Mutational analysis of a nanobody interface on a GIN domain-containing protein

The most distinctive residue of the site examined here is a histidine, the only aromatic residue on the target's side of the interface. It lies in a loop that leads into a strand of small, aliphatic and charged side chains, and a second strand runs close by. The target is a GIN domain-containing protein from Hyphomicrobiales, possibly one domain of a longer chain. The binder is a nanobody of 118 residues, numbered sequentially along the chain rather than by an antibody scheme.

Target sequence: MNIKGSGNSSATGIADAVNLSISGSGEARFEGLTAQSATVKIRGSGDAKVTAKVDADVSISGSGNVELSGHPAMRRAEIKGNGRIVQVP

Starting nanobody sequence: QVQLVETGGGLVQPGGSLKLSCAASGSDISIQFSGWYRQAPGKQRELVATMYSDGSTYSEDSVKGRFTISRDNAKNTVYLQMNSLKPEDTAVYYCNALIRSRGTELYWGQGTQVTVSS

Predicted structure:
Amino acid sequence: MNIKGSGNSSATGIADAVNLSISGSGEARFEGLTAQSATVKIRGSGDAKVTAKVDADVSISGSGNVELSGHPAMRRAEIKGNGRIVQVP
Amino acid sequence: QVQLVETGGGLVQPGGSLKLSCAASGSDISIQFSGWYRQAPGKQRELVATMYSDGSTYSEDSVKGRFTISRDNAKNTVYLQMNSLKPEDTAVYYCNALIRSRGTELYWGQGTQVTVSS
């Protein structure tokens, strides 16, 4: 899923994988979408909340934040700028 | 030139204990979160325990109650205390950590062998 500008999106349910790309300041509230794997890329100041049960890759360029649930194995993670990657219980 | 180095592995009898260390080197670094993983021969690397940025922890069911992750922020070192070790805990143990320096990136150590055998 691609979010550009300042749009907001949310989802619930079950998935094998979530591929999320945010450019700008949009928000994705996908913590209710239980995925096995998550790939999250943020460019700008957007925010994402995602759940992954198995693994996750996260990349942030800018001041955006990613919040991860589900205790995934963190495979790759990178922040260029002042953003944050936070894992929640 | 950030590095993670695991130490503390070795040979131990069933029921024994080991404490693994994962030291982060480099100037002006900060660990954001960290985890311990293990890989047995012929198996995929699996998560064992995670320490989150707020200091809370998570452990997989197979090690819950036996393994404890902790850290010493002054030493930039993450630990795994392993108690009541079983032969099925035999593996190479790896740490990772999301480390802030000039940028912020996930680093992996090279691993330390833990062998539980009579």

Structures and outcomes alike are computed, not measured: the effects on binding are predictions drawn from modelled interfaces.

The histidine is His71 of the target. In the starting design, Tyr52 in CDR2 hydrogen-bonds to it and packs on target Gln87, while Tyr58, also in CDR2, packs on His71. Phe33 in CDR1 covers target Met74 and Ile85. In CDR3, Leu98 packs on Ala77 and Ile85, and Leu106 packs on the stretch from Met74 to Ala77. The backbones of Thr104 and Leu106 pair with those of target Ile79 and Ala77. Each design below is compared with the best one so far, called the reference.

1. Given Tyr52Asp, the model would expect binding that is greatly diminished, and the reference is kept. Tyr52 hydrogen-bonds to His71 and packs on Gln87 of the target. With aspartate the binder is no longer placed reliably, so no new contacts can be read. Probably the short, charged side chain cannot replace the surface of the tyrosine ring.

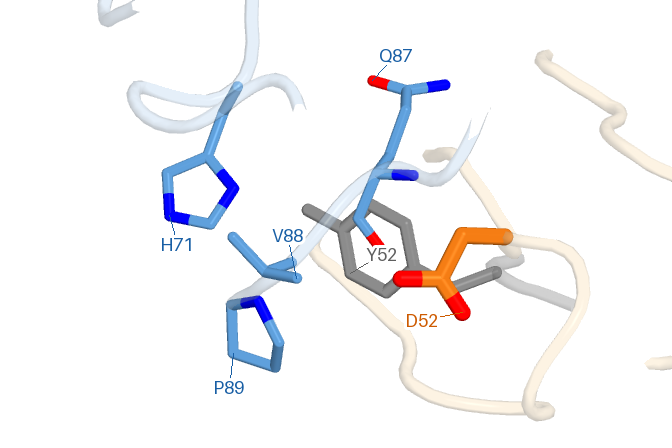
Close-up of Tyr52Asp, with the variant laid onto the earlier design's pose: old side chain gray, new one orange, and target residues His71, Gln87, Val88 and Pro89 blue. These views use one predicted model apiece and draw its polar contacts as dashes; a bond that most other predictions lack is treated as absent in the text.

2. The outcome of Tyr52Leu, Ser53Glu and Gly103Tyr is a large predicted loss of binding to the target, and none of the three is kept. Leu52 still packs on Gln87 but gives up His71. Glu53, where serine had no steady contact, forms a salt bridge with target Arg84, and Tyr103 packs on target Asn82. The new contacts evidently do not compensate; the missing ring at position 52 may be part of the reason, though the mutations are not separated.

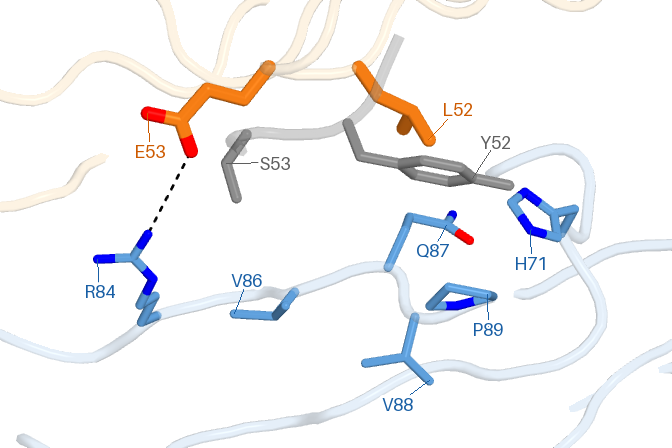
Close-up of Tyr52Leu and Ser53Glu, with target residues His71, Arg84, Val86, Gln87, Val88 and Pro89.

3. The variant with Leu98Phe, Gly103Pro and Glu105Tyr is scored against the reference, and its predicted binding is judged better. All three CDR3 mutations are carried forward. Phe98 keeps Ala77 and Ile85 and adds Ile79; Pro103 packs on Lys80, and Tyr105 on Glu78, where the earlier residues made only slight contact. Tyr52 now also packs on His71, while Phe33 loses Ile85 and Leu106 loses Arg75. Removing a negative charge beside Glu78 may help, but the gain belongs to the three mutations together.

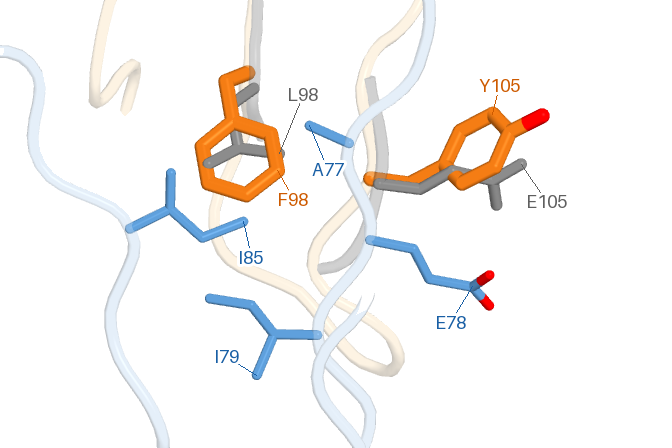
Close-up of Leu98Phe and Glu105Tyr, with target residues Ala77, Glu78, Ile79 and Ile85.

4. Given Ser56Tyr and Tyr58Ser, the model would expect binding that is greatly diminished, and the reference stands. Ser56 only grazes target Pro89, whereas Tyr58 packs on His71. The altered binder has no dependable placement, so its contacts remain unknown. Serine is probably too small to cover His71 as tyrosine does, although the added bulk at position 56 could also contribute.

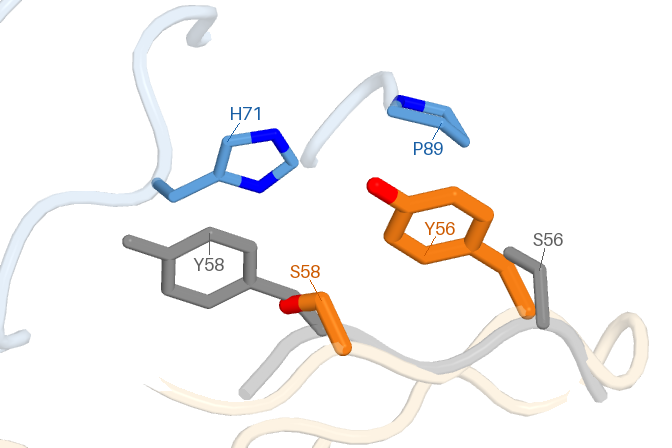
Close-up of Ser56Tyr and Tyr58Ser, with the variant laid onto the earlier design's pose and target residues His71 and Pro89.

5. The outcome of Ser53Asp is no real change in predicted binding to the target, and the mutation is not carried forward. Neither serine nor aspartate holds a steady contact with the target here, although neighboring Tyr52 gains packing on Pro89. The side chain at position 53 probably matters little because it remains largely free of the target in both models.

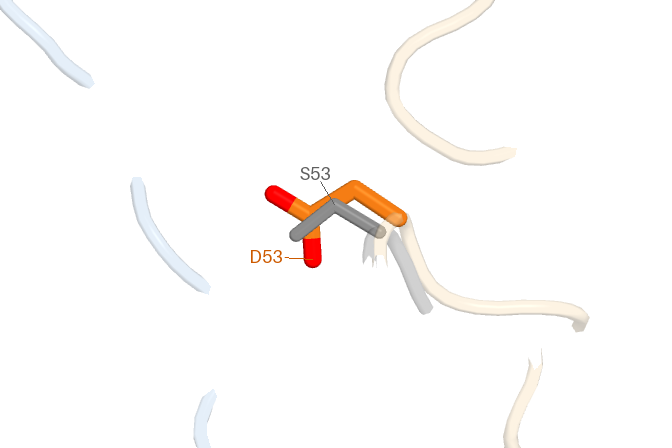
Close-up of Ser53Asp, with no target residue close enough to be drawn.

6. The Leu106Tyr variant is scored against the reference, and its predicted binding is judged far worse; leucine is retained. Leu106 packs on target Met74, Arg76 and Ala77, and its backbone hydrogen-bonds to that of Ala77. With tyrosine, the model gives no trustworthy arrangement of the interface. As this is a single mutation, the predicted loss belongs to it alone, and the likely reason is that the larger ring does not fit where leucine does.

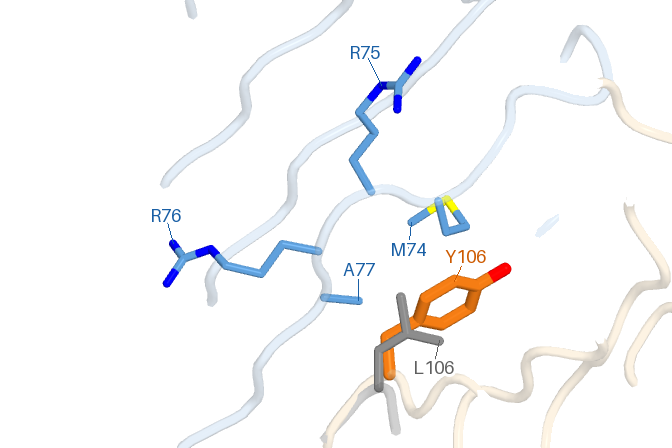
Close-up of Leu106Tyr, with target residues Met74, Arg75, Arg76 and Ala77.

7. Given Phe33Gln, Thr50Lys and Tyr58Ser, the model would expect binding that is greatly diminished, and all three mutations are dropped. In the reference, Phe33 packs on Met74 and Tyr58 on His71, while Thr50 has no steady contact. The modelled position of the variant is too uncertain to show what replaces them. The loss of two aromatic rings from the interface is a plausible reason, but the share of each mutation is unknown.

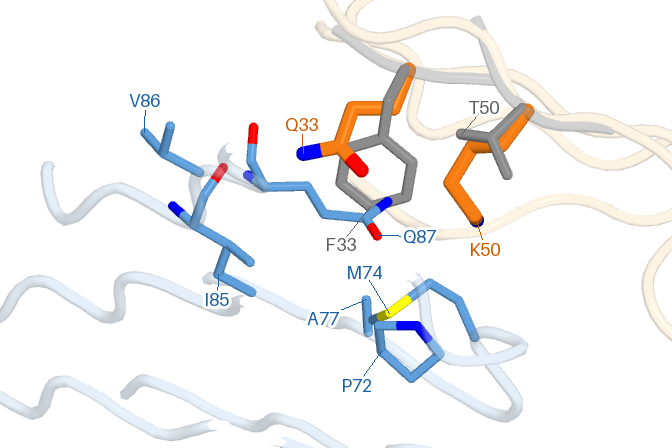
Close-up of Phe33Gln and Thr50Lys, with the variant laid onto the earlier design's pose and target residues Pro72, Met74, Ala77, Ile85, Val86 and Gln87.

8. The outcome of Tyr58Leu and Asn96Pro is a large predicted loss of binding to the target, and the reference is unchanged. Tyr58 packs on His71, and Asn96 in CDR3 lies lightly against Met74. Neither new side chain can be assigned contacts, because the complex is not modelled with confidence. Leucine brings bulk but no aromatic ring to His71, which may explain part of the loss; the effect of proline cannot be separated from it.

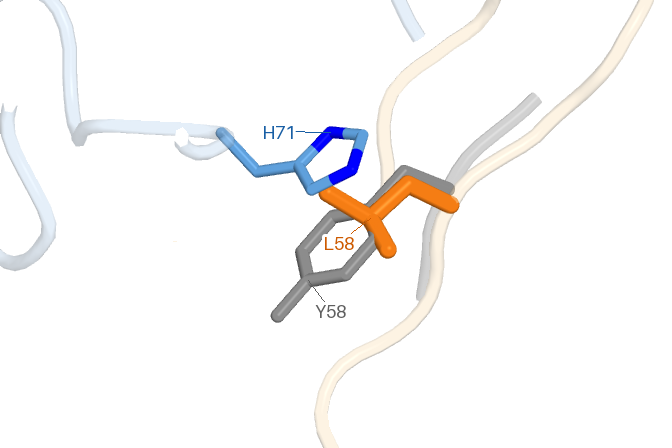
Close-up of Tyr58Leu, with the variant laid onto the earlier design's pose and target residue His71.

9. The variant with Tyr58His and Phe98Leu is scored against the reference, and its predicted binding is judged equivalent. Neither mutation is carried forward. His58 still packs on His71, presumably because it too has an aromatic ring. Leu98 makes only light contact with Ala77 and Ile85 and loses Ile79, but Phe33 regains Ile85 and Leu106 regains Arg75. The pair is tolerated as a whole; opposing effects of the two mutations cannot be excluded.

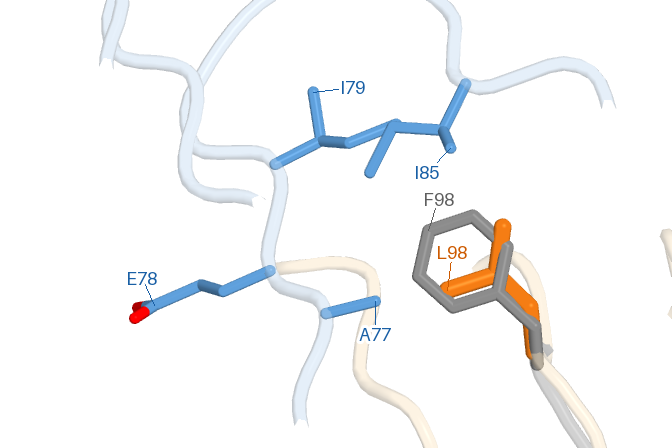
Close-up of Phe98Leu, with target residues Ala77, Glu78, Ile79 and Ile85.

10. Given Ser101Gly, the model would expect binding that is improved, and the mutation is carried forward. Position 101 lies in CDR3, yet neither the serine nor the glycine holds a steady contact with the target, and no other contact is seen to change. The contacts therefore do not explain the gain. Glycine allows the backbone more freedom, which might suit the loop, but this remains a conjecture.

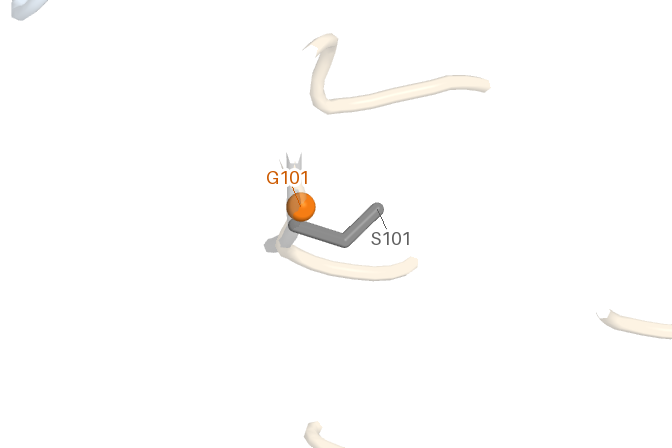
Close-up of Ser101Gly, with no target residue close enough to be drawn.

11. The outcome of Tyr52Thr and Thr104Met is a large predicted loss of binding to the target, and both mutations are left behind. Tyr52 hydrogen-bonds to His71 and packs on both His71 and Gln87. Thr104 packs on Ile79 and pairs with it through the backbone. The new complex is not placed with any certainty. Threonine is probably too small to span the surface that tyrosine covers, though methionine at position 104 may also do harm.

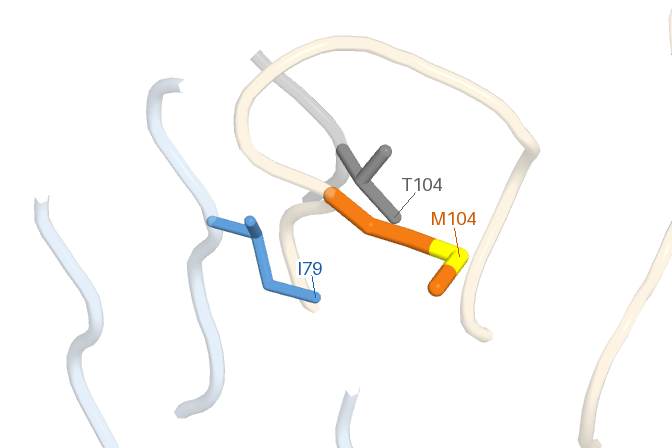
Close-up of Thr104Met, with the variant laid onto the earlier design's pose and target residue Ile79.

12. The variant with Phe98Leu and Pro103Asn is scored against the reference, and its predicted binding is judged worse, so the reference keeps Phe98 and Pro103. Leu98 retains Ala77 but not Ile79 or Ile85. Asn103 only grazes Ile79 and Lys80, where proline packs on Glu78 and Lys80, and Tyr52 loses its packing on His71. Since Phe98Leu is tolerated in design 9, weaker packing by the polar asparagine is a reasonable suspect, but it is not isolated.

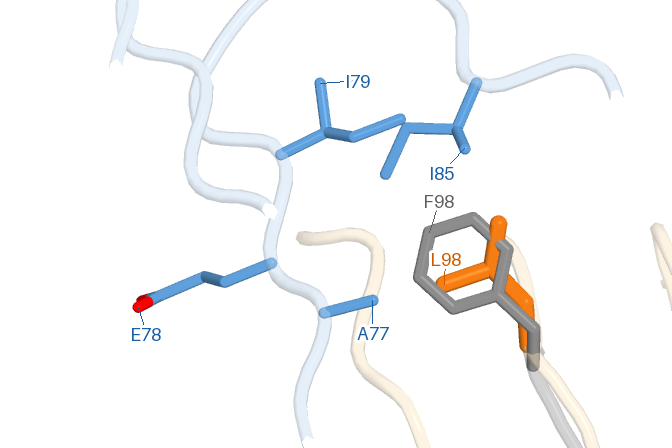
Close-up of Phe98Leu, with target residues Ala77, Glu78, Ile79 and Ile85.

13. Given Pro103Ala and Leu106Val, the model would expect binding that is greatly diminished, and neither mutation is kept. Pro103 packs on Glu78 and Lys80; Leu106 packs on Met74, Arg76 and Ala77. The variant's interface cannot be read reliably. Valine is shorter than leucine and may leave the contact around Ala77 poorly filled, but the smaller alanine at position 103 could share the blame.

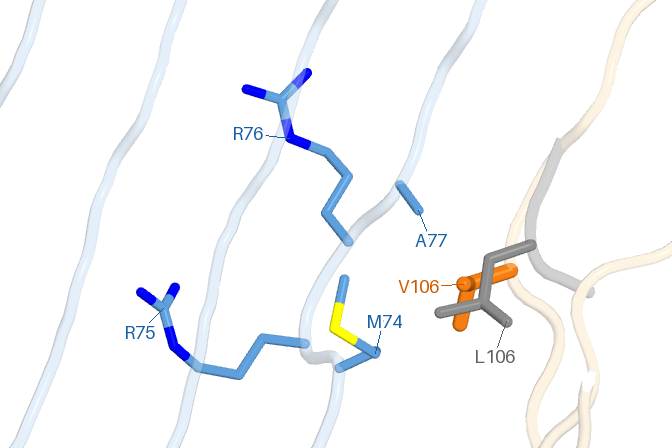
Close-up of Leu106Val, with target residues Met74, Arg75, Arg76 and Ala77.

14. The outcome of Tyr52Arg, Phe98Leu and Pro103Tyr is a large predicted loss of binding to the target, and the reference stays in place. The binder shifts on the target's surface. Arg52 now packs on Arg76, Leu98 keeps Ala77 and Ile79, and Tyr103 moves to Arg84. Arg45 gains Ala73 and Leu106 gains Ile85, but Leu106 loses Arg76, Tyr105 loses Glu78, and Thr104 loses its backbone hydrogen bond with Ile79. Repulsion between the like charges of Arg52 and Arg76 is one probable cause.

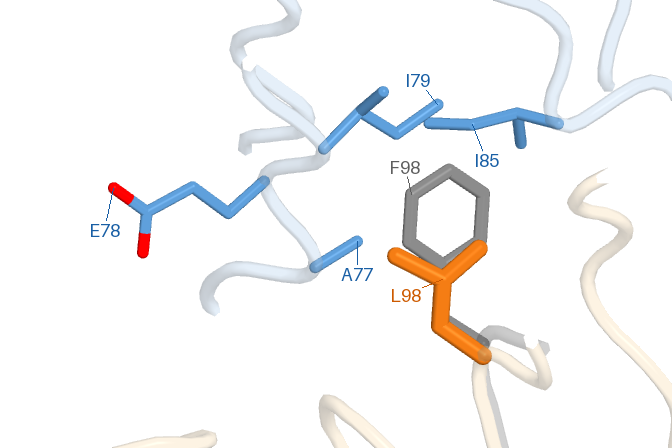
Close-up of Phe98Leu, with the old binder laid onto the new pose and target residues Ala77, Glu78, Ile79 and Ile85.

15. The variant with Tyr58Phe and Thr104Phe is scored against the reference, and its predicted binding is judged far worse; tyrosine and threonine are retained. Tyr58Phe preserves the ring that packs on His71 and removes only a hydroxyl group. Thr104Phe puts a large ring where a small side chain packs on Ile79. No firm placement results. Excess bulk at position 104 is the likelier reason, although the pair does not prove it.

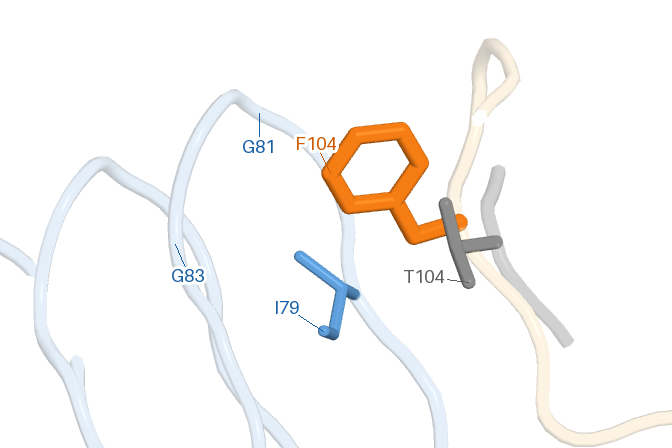
Close-up of Thr104Phe, with target residues Ile79, Gly81 and Gly83.

16. Given Phe98Ser, Tyr105Gly and Leu106Phe, the model would expect binding that is greatly diminished, and all three are set aside. The reference residues pack along one strand of the target: Phe98 on Ala77, Ile79 and also nearby Ile85, Tyr105 on Glu78, and Leu106 on Met74, Arg76 and Ala77. No reliable interface is modelled for the variant. Serine and glycine offer far less surface for packing, a plausible reason that still leaves the role of Phe106 open.

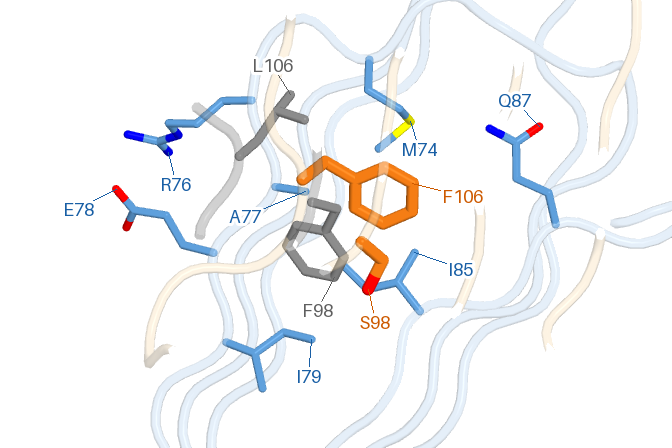
Close-up of Leu106Phe and Phe98Ser, with target residues Met74, Arg76, Ala77, Glu78, Ile79, Ile85 and Gln87.

17. The outcome of Phe98Leu, Pro103Tyr and Tyr105Glu is a large predicted loss of binding to the target, and the reference is again unchanged. Pro103 packs on Glu78 and Lys80, and Tyr105 on Glu78. The model settles on no dependable position for the new side chains. Glu105 would return a negative charge to the neighborhood of Glu78, which probably disfavors binding, but the bulkier Tyr103 may also contribute.

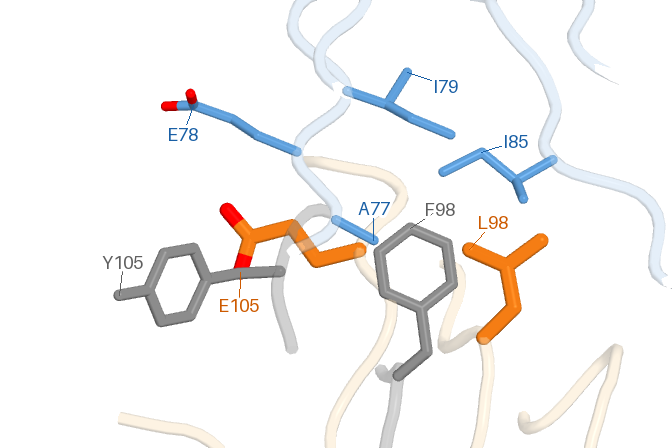
Close-up of Phe98Leu and Tyr105Glu, with target residues Ala77, Glu78, Ile79 and Ile85.

18. The variant with Tyr58Arg, Phe98Leu and Leu106Gly is scored against the reference, and its predicted binding is judged far worse. None of the mutations is adopted. Tyr58 packs on His71, and Leu106 on Met74, Arg76 and Ala77; what the new residues do is unclear, as the complex is not confidently modelled. Glycine has no side chain with which to replace leucine's packing, a likely contribution, while the effect of Arg58 remains unseparated.

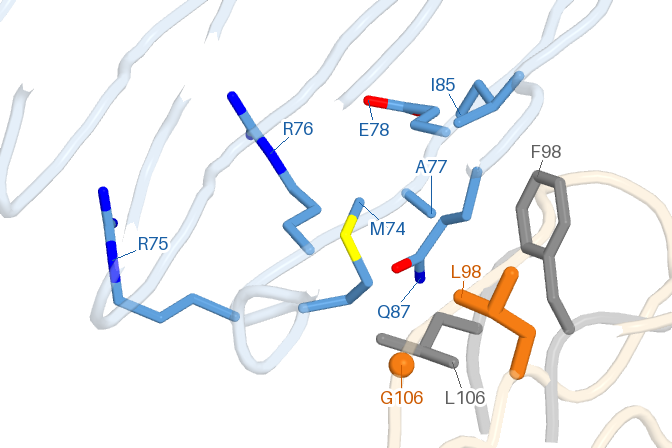
Close-up of Phe98Leu and Leu106Gly, with target residues Met74, Arg75, Arg76, Ala77, Glu78, Ile85 and Gln87.

19. Given Tyr52Phe and Phe98Leu, the model would expect binding that is improved, and both mutations are carried forward. Phe52 gives up the hydrogen bond to His71 but still packs on His71 and Gln87, and it adds Val88 and Pro89. Leu98 narrows its packing to Ala77. A ring without a polar hydroxyl probably suits Val88 and Pro89 well. Design 9 suggests that Phe98Leu costs little, so Phe52 is the likelier source of the gain, though no design tests it alone.

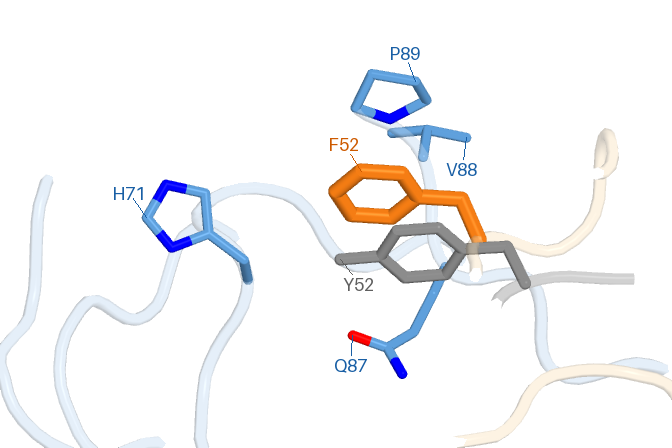
Close-up of Tyr52Phe, with target residues His71, Gln87, Val88 and Pro89.

The last reference is the best design overall, and its predicted binding is far better than that of the starting design. It differs from the start by Tyr52Phe, Ser101Gly, Gly103Pro and Glu105Tyr; position 98 has returned to leucine.

Final nanobody sequence: QVQLVETGGGLVQPGGSLKLSCAASGSDISIQFSGWYRQAPGKQRELVATMFSDGSTYSEDSVKGRFTISRDNAKNTVYLQMNSLKPEDTAVYYCNALIRGRPTYLYWGQGTQVTVSS

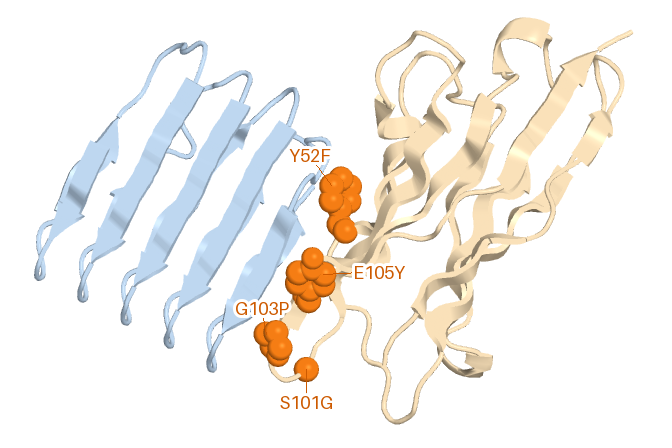
The whole final complex, with the target pale blue, the binder pale orange, and the side chains that differ from the start shown as orange spheres.

What this target wants from a binder, as far as the predictions go, is an uncharged and closely fitted surface. Near His71, they favor an aromatic ring at position 52. Phenylalanine does best there, aspartate alone is strongly disfavored, and leucine, threonine and arginine appear only in losing combinations. Position 58 also seems to favor a ring on His71: histidine is tolerated alongside Phe98Leu, while serine, leucine and arginine occur only in losing sets. The loss with phenylalanine comes together with Thr104Phe and settles nothing about that residue.

Along the strand from Arg75 to Lys80, leucine at position 106 is the clearest requirement. Tyrosine fails there on its own, and valine, phenylalanine and glycine fail in combinations. Position 104 appears to want the small threonine, whose backbone pairs with Ile79. Position 98 accepts leucine or phenylalanine, while serine appears only in a losing set. The predictions also favor proline at 103 and tyrosine at 105, with a negative charge beside Glu78 best avoided, although these positions are never tested singly.

At Met74, keeping Phe33 and Asn96 is the prudent choice, since each is replaced only in losing combinations. In the final model, the Asn96 side chain hydrogen-bonds to the Met74 backbone. Position 53 tolerates aspartate, but the final model gives Ser53 hydrogen bonds to the Gln87 backbone, a reason to keep it. Glycine at 101 is favored without an explanation from the contacts.